# Reshaping a nanobody's loops against a Savagea pullulanase

The surface this nanobody covered was a set of β-strands and neighbouring loops, with hydrophobic side chains lying beside charged ones. It belongs to a pullulanase from Savagea, possibly just one domain of the enzyme.

Target: MEIQLKEIERIEDPTGILAGVREEVHFVVRFEDEEDELYRADGIGVRLLIHVDEQAILAHFIYETADGAILQYELDEDELQALYEHYAQNK

Starting nanobody: QVQLVESGGGSVQAGGSLRLSCAASGNTFSIYAMGWFRQAPGKEREGVAALLVNFNYKYYADSVKGRFTVSLDNAKNTVYLQMNSLKPEDTALYYCAASERNSESVLFNVGGYDYWGQGTQVTVSA

Structure prediction before any mutation:
Amino acid sequence: MEIQLKEIERIEDPTGILAGVREEVHFVVRFEDEEDELYRADGIGVRLLIHVDEQAILAHFIYETADGAILQYELDEDELQALYEHYAQNK
Amino acid sequence: QVQLVESGGGSVQAGGSLRLSCAASGNTFSIYAMGWFRQAPGKEREGVAALLVNFNYKYYADSVKGRFTVSLDNAKNTVYLQMNSLKPEDTALYYCAASERNSESVLFNVGGYDYWGQGTQVTVSA
Repeated sequence: MEIQLKEIERIEDPTGILAGVREEVHFVVRFEDEEDELYRADGIGVRLLIHVDEQAILAHFIYETADGAILQYELDEDELQALYEHYAQNK
Repeated sequence: QVQLVESGGGSVQAGGSLRLSCAASGNTFSIYAMGWFRQAPGKEREGVAALLVNFNYKYYADSVKGRFTVSLDNAKNTVYLQMNSLKPEDTALYYCAASERNSESVLFNVGGYDYWGQGTQVTVSA
């Protein structure tokens, strides 16, 4: 799995309802196995919703980079952990 | 342009249930968040429940946690609010709202929402 971190955005919470700091992280991810259902020559988009203080992924979605269409697949725990580690090294 | 139409309001006895619907039309793929707000007579409009659409991540006001559930039907571009164990203090005009902003401050902040429905009345009798 080839990982490109594109952007980290801090999420503002002026209402104070959400405990802790949250960030939205944008990746482009390319799977190496061309038979993988998520394989795309130019990769797919992945966005993570991160709780910074708890070091946890709260949610994620994946999408087609060409038109932004949301894909109804979910990444597995090993894939999500790899993305979290990449984010943590580069923030 | 996004248009929002609420439905499902009505009158119910305390302890009862209602399900509100909010149908979104127009340029809906740009929506980041959708929320439900309510306004009782003489009070400020307040947030009830919200979700980040693409994440399907949900938030609730403390006063409704465990009683209300927000959900999304992507195929119909429709957000629902299931209201169970209703109390007289839930009586209000309920509004659906949508935002194109990518900030969680949108969730319960009236000023963060770009599009609003006309509201649907919910009345809970003691």

Nothing was measured: structures were predicted, and each change's effect was inferred from the modelled interface. Numbering is sequential along each chain, not Kabat or IMGT.

Each variant was built on and compared with the template, the best design up to that point. Substituted residues are always the binder's, and the residues they touch are the target's.

## Y57F and E104H

Y57 in CDR2 rested on the target's L49, L58 and A59, while E104 in CDR3 grazed E12. The pair's predicted effect on binding: probable large impairment. No reliable pose emerged, so the cause could not be traced, and the starting design remained the template.

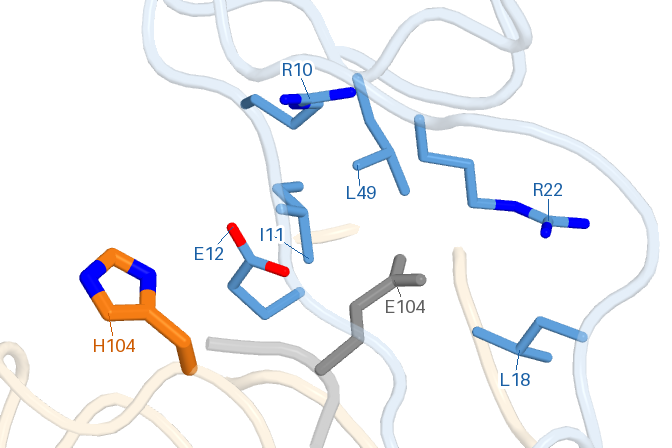
E104H near the target's I11, E12 and L18, with the old side chain gray, the new one orange and target residues blue. Each close-up shows one of several predicted models, with close polar atoms joined by dashes; the description keeps to bonds found in a majority of the models.

## F55M, Y57V and S105D

F55 in CDR2 nestled among the target's E24, R47 to L49 and A59 to F61. Y57 lay alongside, and S105 brushed E12. Probably, these substitutions left the binder holding on far less tightly. It had no dependable placement, perhaps because two aromatic rings had left a largely hydrophobic patch.

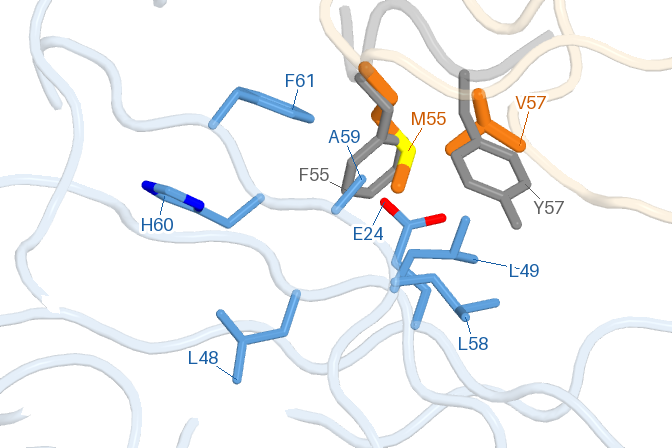
F55M and Y57V beside the target's L49, L58, A59 and F61.

## N54Q, F55L and Y59V

In CDR2, N54 touched the target's F61 and I70, F55 covered the strands, and Y59 met L18. With these substitutions, the modelled complex seemed much more loosely bound. Its geometry was uncertain, though leucine and valine would plausibly cover less surface than the rings did.

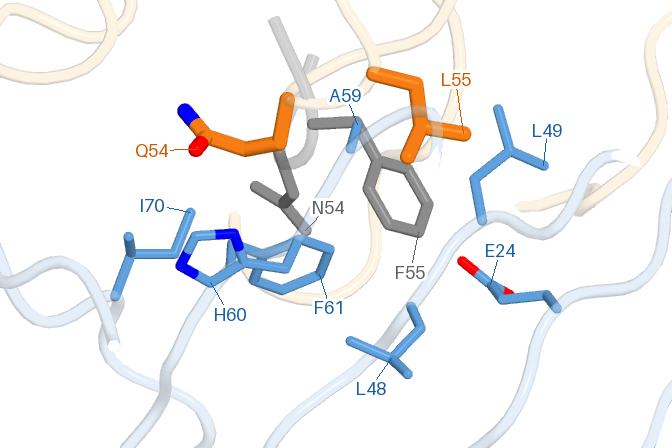
F55L and N54Q near the target's L49, F61 and I70.

## F55Y and Y59I

F55 had sat against the target's L49 and F61, and Y59 against L18. The predicted verdict: probable severe impairment, with no trustworthy pose. Tyrosine adds only a hydroxyl, which can be costly to bury, but Y59I could equally have been responsible.

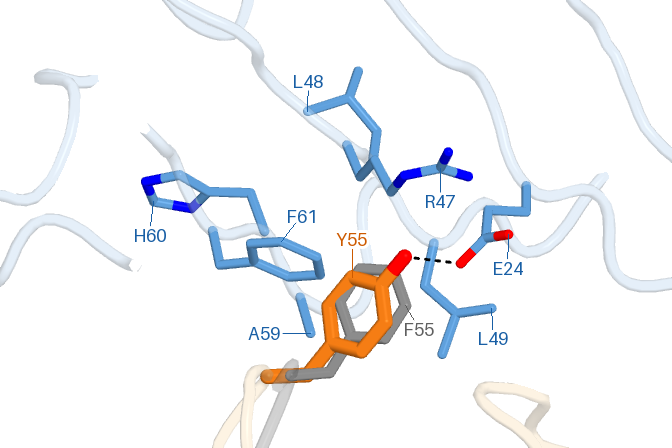
F55Y among the target's E24, R47, L49 and F61.

## N54K, F55L and Y57D

N54, F55 and Y57 together spanned the target's L49, A59, F61 and I70. In the prediction, replacing them probably left binding far weaker. The binder found no convincing position, and two new charges may have suited this greasy surface poorly.

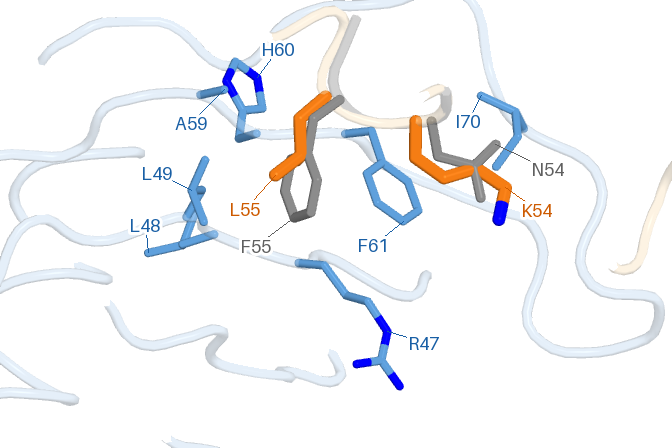
F55L and N54K by the target's L49, F61 and I70.

## Y32N and N54L

Y32 in CDR1 hydrogen-bonded to the target's E24, and N54 leaned on F61 and I70. With both replaced, the predicted complex seemed far looser and its arrangement unclear. The short asparagine may not have reached E24, or position 54 may have needed more than hydrophobicity.

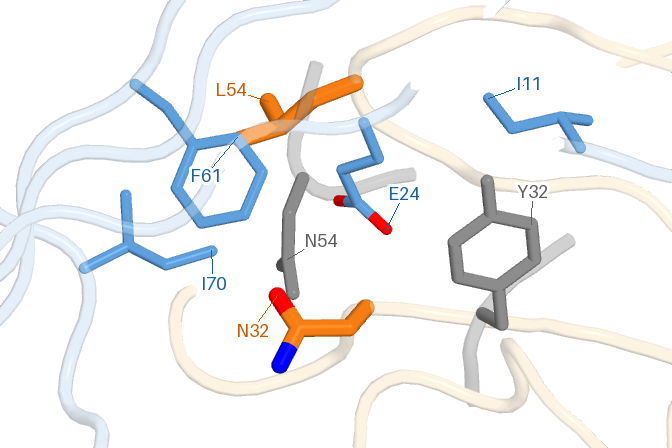
N54L and Y32N with the target's E24, F61 and I70.

## Y57F, E104K and L107F

Y57 lay on the strands, while E104 and L107 skimmed the target's E12 and L18, respectively. The computed result: probable major impairment, without a credible pose. Both Y57F variants had now suffered, hinting that the hydroxyl mattered, although both also changed E104.

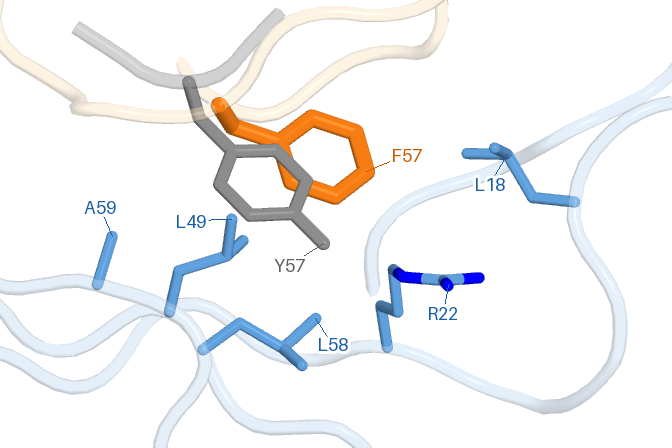
Y57F next to the target's L49, L58 and A59.

## A33T, N54L and F108Y

A33 had no lasting target contact, N54 met F61 and I70, and F108 in CDR3 rested on I17. Probably, this combination left the binder attached much less tightly. No pose was well supported. N54L was again a suspect, though not tested alone.

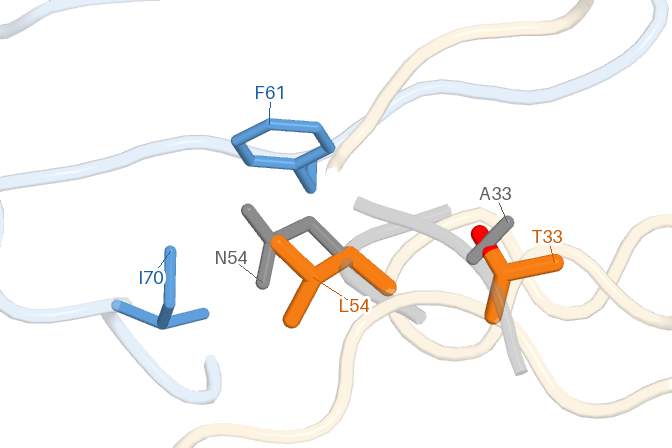
N54L and A33T, with the target's F61 and I70.

## N54G, N102Q and F108L

N54 bordered the target's F61, N102 just reached E9, and F108 touched I17. With these substitutions, the modelled complex seemed much looser, and its pose was unresolved. Glycine removes the side chain and adds flexibility, which might have unsettled CDR2.

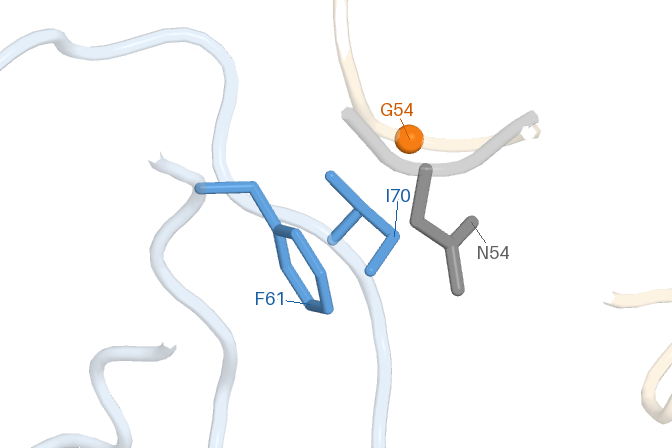
N54G opposite the target's F61 and I70.

## N54G and E104L

N54 had contacted the target's F61 and I70, whereas E104 hardly met E12. The predicted effect: probable large impairment, again without a reliable placement. Smaller, longer, charged and hydrophobic replacements for N54 had all accompanied losses, suggesting a specific need for asparagine.

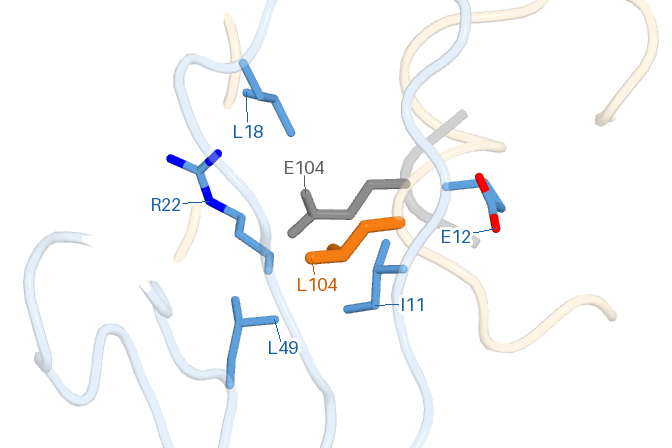
E104L near the target's I11, E12 and L18.

## F55L, Y57L and S105R

F55 and Y57 shared the target's L49 and A59, and S105 grazed E12. Probably, these substitutions left the binder gripping far less tightly. The model could not place it with confidence. Leucine preserves hydrophobicity, so the rings' flat shape may have counted too.

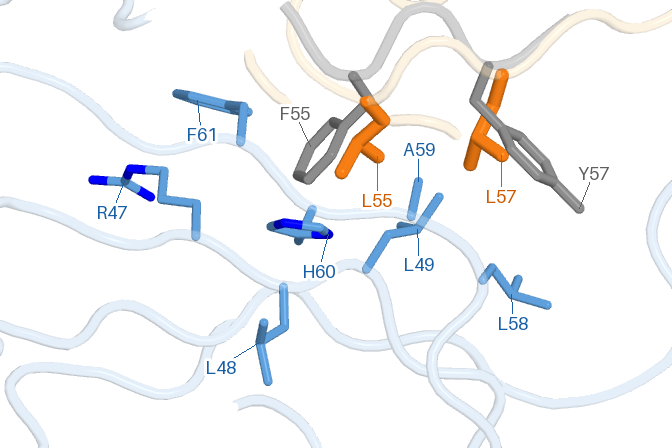
F55L and Y57L over the target's L49, L58, A59 and F61.

## E104Y and F108P

In CDR3, E104 brushed the target's E12, and F108 lay against I17. With both substituted, the predicted complex seemed far more tightly bound, and this variant became the template.

The pose shifted. Y104 settled on the target's P14, while P108 only skimmed E12. The binder's framework F37 gained contact with T15, and its Y59 now packed against and hydrogen-bonded to D13. Removing a negative charge near an acidic loop may have helped, as may proline's stiffening of CDR3, but neither substitution was isolated.

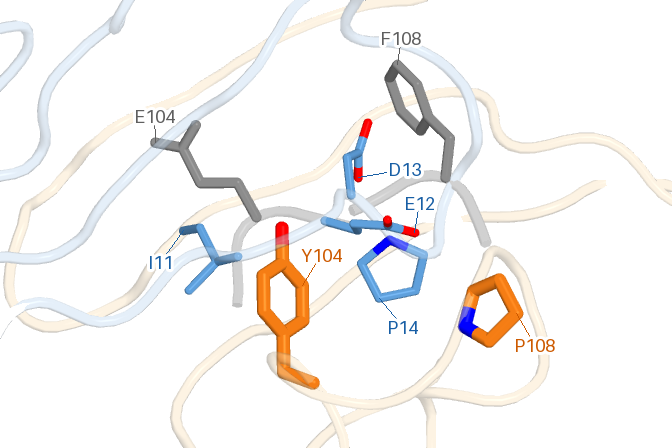
E104Y and F108P along the target's I11, E12, D13 and P14.

## F55L and Y113W

In the new template, F55 still covered the strands, and Y113 in CDR3 touched the target's P14 and T15. The computed outcome: probable severe impairment, with no dependable pose. F55L had accompanied losses before, though the bulkier tryptophan might also have crowded the loop.

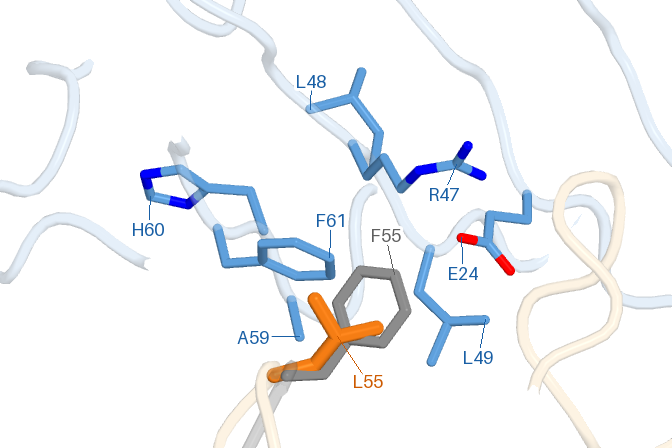
F55L among the target's E24, L49, A59 and F61.

## F55W, Y104F and V110T

F55 sat against the target's L49 and F61, Y104 rested on P14, and V110 had no steady partner. Probably, these substitutions left binding much weaker. The pose became uncertain. Larger rings at 55 had fared no better than non-aromatic side chains, suggesting a site closely matched to phenylalanine.

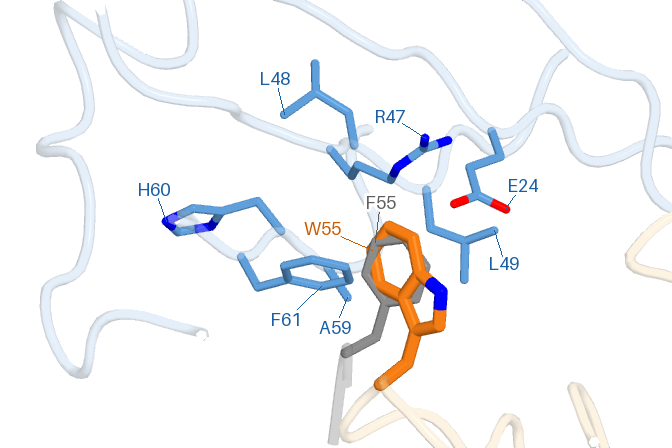
F55W among the target's R47, L49, H60 and F61.

## Y57I, Y59F and S105A

Y57 lay on the strands, Y59 hydrogen-bonded to the target's D13 and touched I17 and L18, and S105 met I11. With all three replaced, the modelled complex seemed far looser and lacked a convincing pose. Phenylalanine cannot make that hydrogen bond, but losing the ring at 57 was another possible cause.

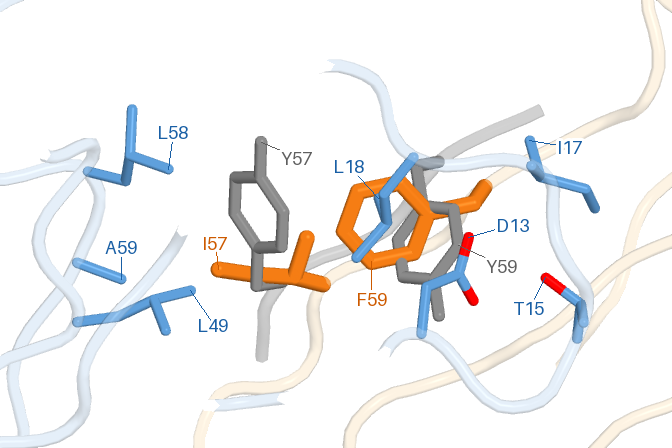
Y59F and Y57I near the target's D13, L18, L49 and L58.

## R101S and Y104G

R101 in CDR3 formed salt bridges with the target's E9 and E24 while lying near the like-charged R47, and Y104 touched P14. The predicted effect: probably a wash, so the template stayed.

Neither new residue kept a steady contact. Relief from repulsion by R47 may have offset the lost salt bridges, and the ring at 104 appeared dispensable.

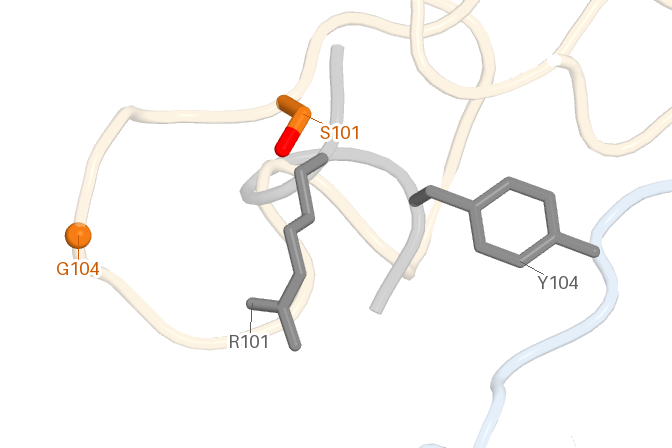
Y104G and R101S, with no target residue close enough to be drawn.

## Y104R, N109F and V110A

Y104 rested on the target's P14, while N109 and V110 had no lasting contacts. Probably, these substitutions left the binder holding the target more tightly, a clear predicted gain that made this the template.

F109 packed against the target's I11, D13 and P14, and the binder's P108 gained E9 and I11. R104 and A110 had no steady partners. A ring covering the loop's nonpolar atoms is the likeliest explanation, although N109F was never tested alone.

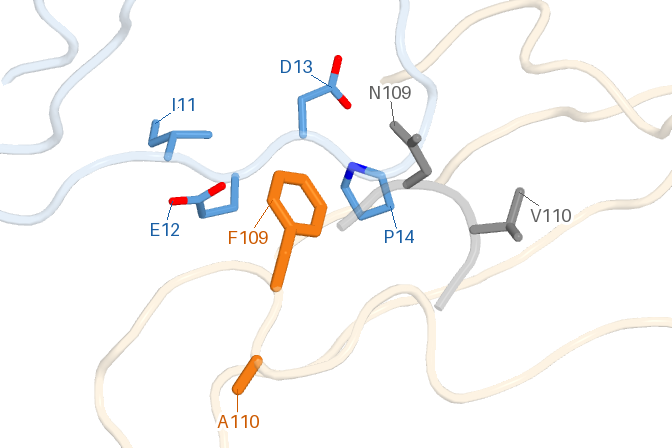
N109F and V110A by the target's I11, E12, D13 and P14.

## What the predictions favor on this target

That last variant was the best overall, with a confidently modelled interface and predicted binding far better than the start's. It carried E104R, F108P, N109F and V110A.

Final nanobody: QVQLVESGGGSVQAGGSLRLSCAASGNTFSIYAMGWFRQAPGKEREGVAALLVNFNYKYYADSVKGRFTVSLDNAKNTVYLQMNSLKPEDTALYYCAASERNSRSVLPFAGGYDYWGQGTQVTVSA

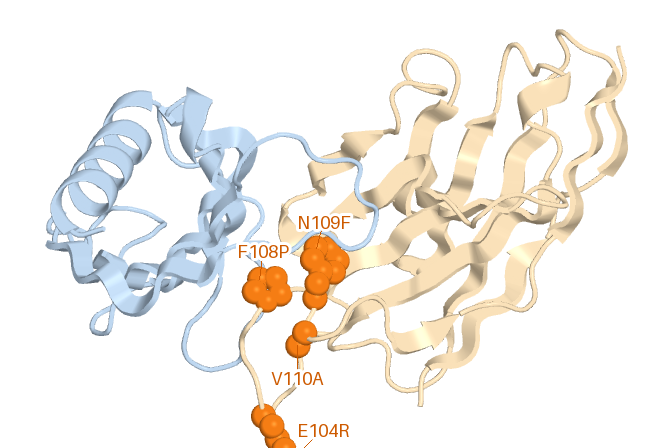
The final complex, with the target pale blue, the binder pale orange and side chains that differ from the start as orange spheres.

Over the target's L49, A59, F61 and I70, the predictions favor keeping CDR2 intact: a small amide at N54, a plain phenyl ring at F55 and a tyrosine at Y57. Every variant that changed any of these fared far worse, although always with other substitutions present.

Along the target's I11 to L18 loop, they favor nonpolar packing from the binder's P108, F109, F37 and Y113. The target's acidic D13 and E24 appeared to suit hydrogen bonds from the binder's Y59 and Y32, respectively. The binder's R101 and position 104 looked more forgiving.

The main things to avoid are resizing or charging the CDR2 residues that face the hydrophobic strands and, more tentatively, placing acidic side chains beside the target's acidic loop.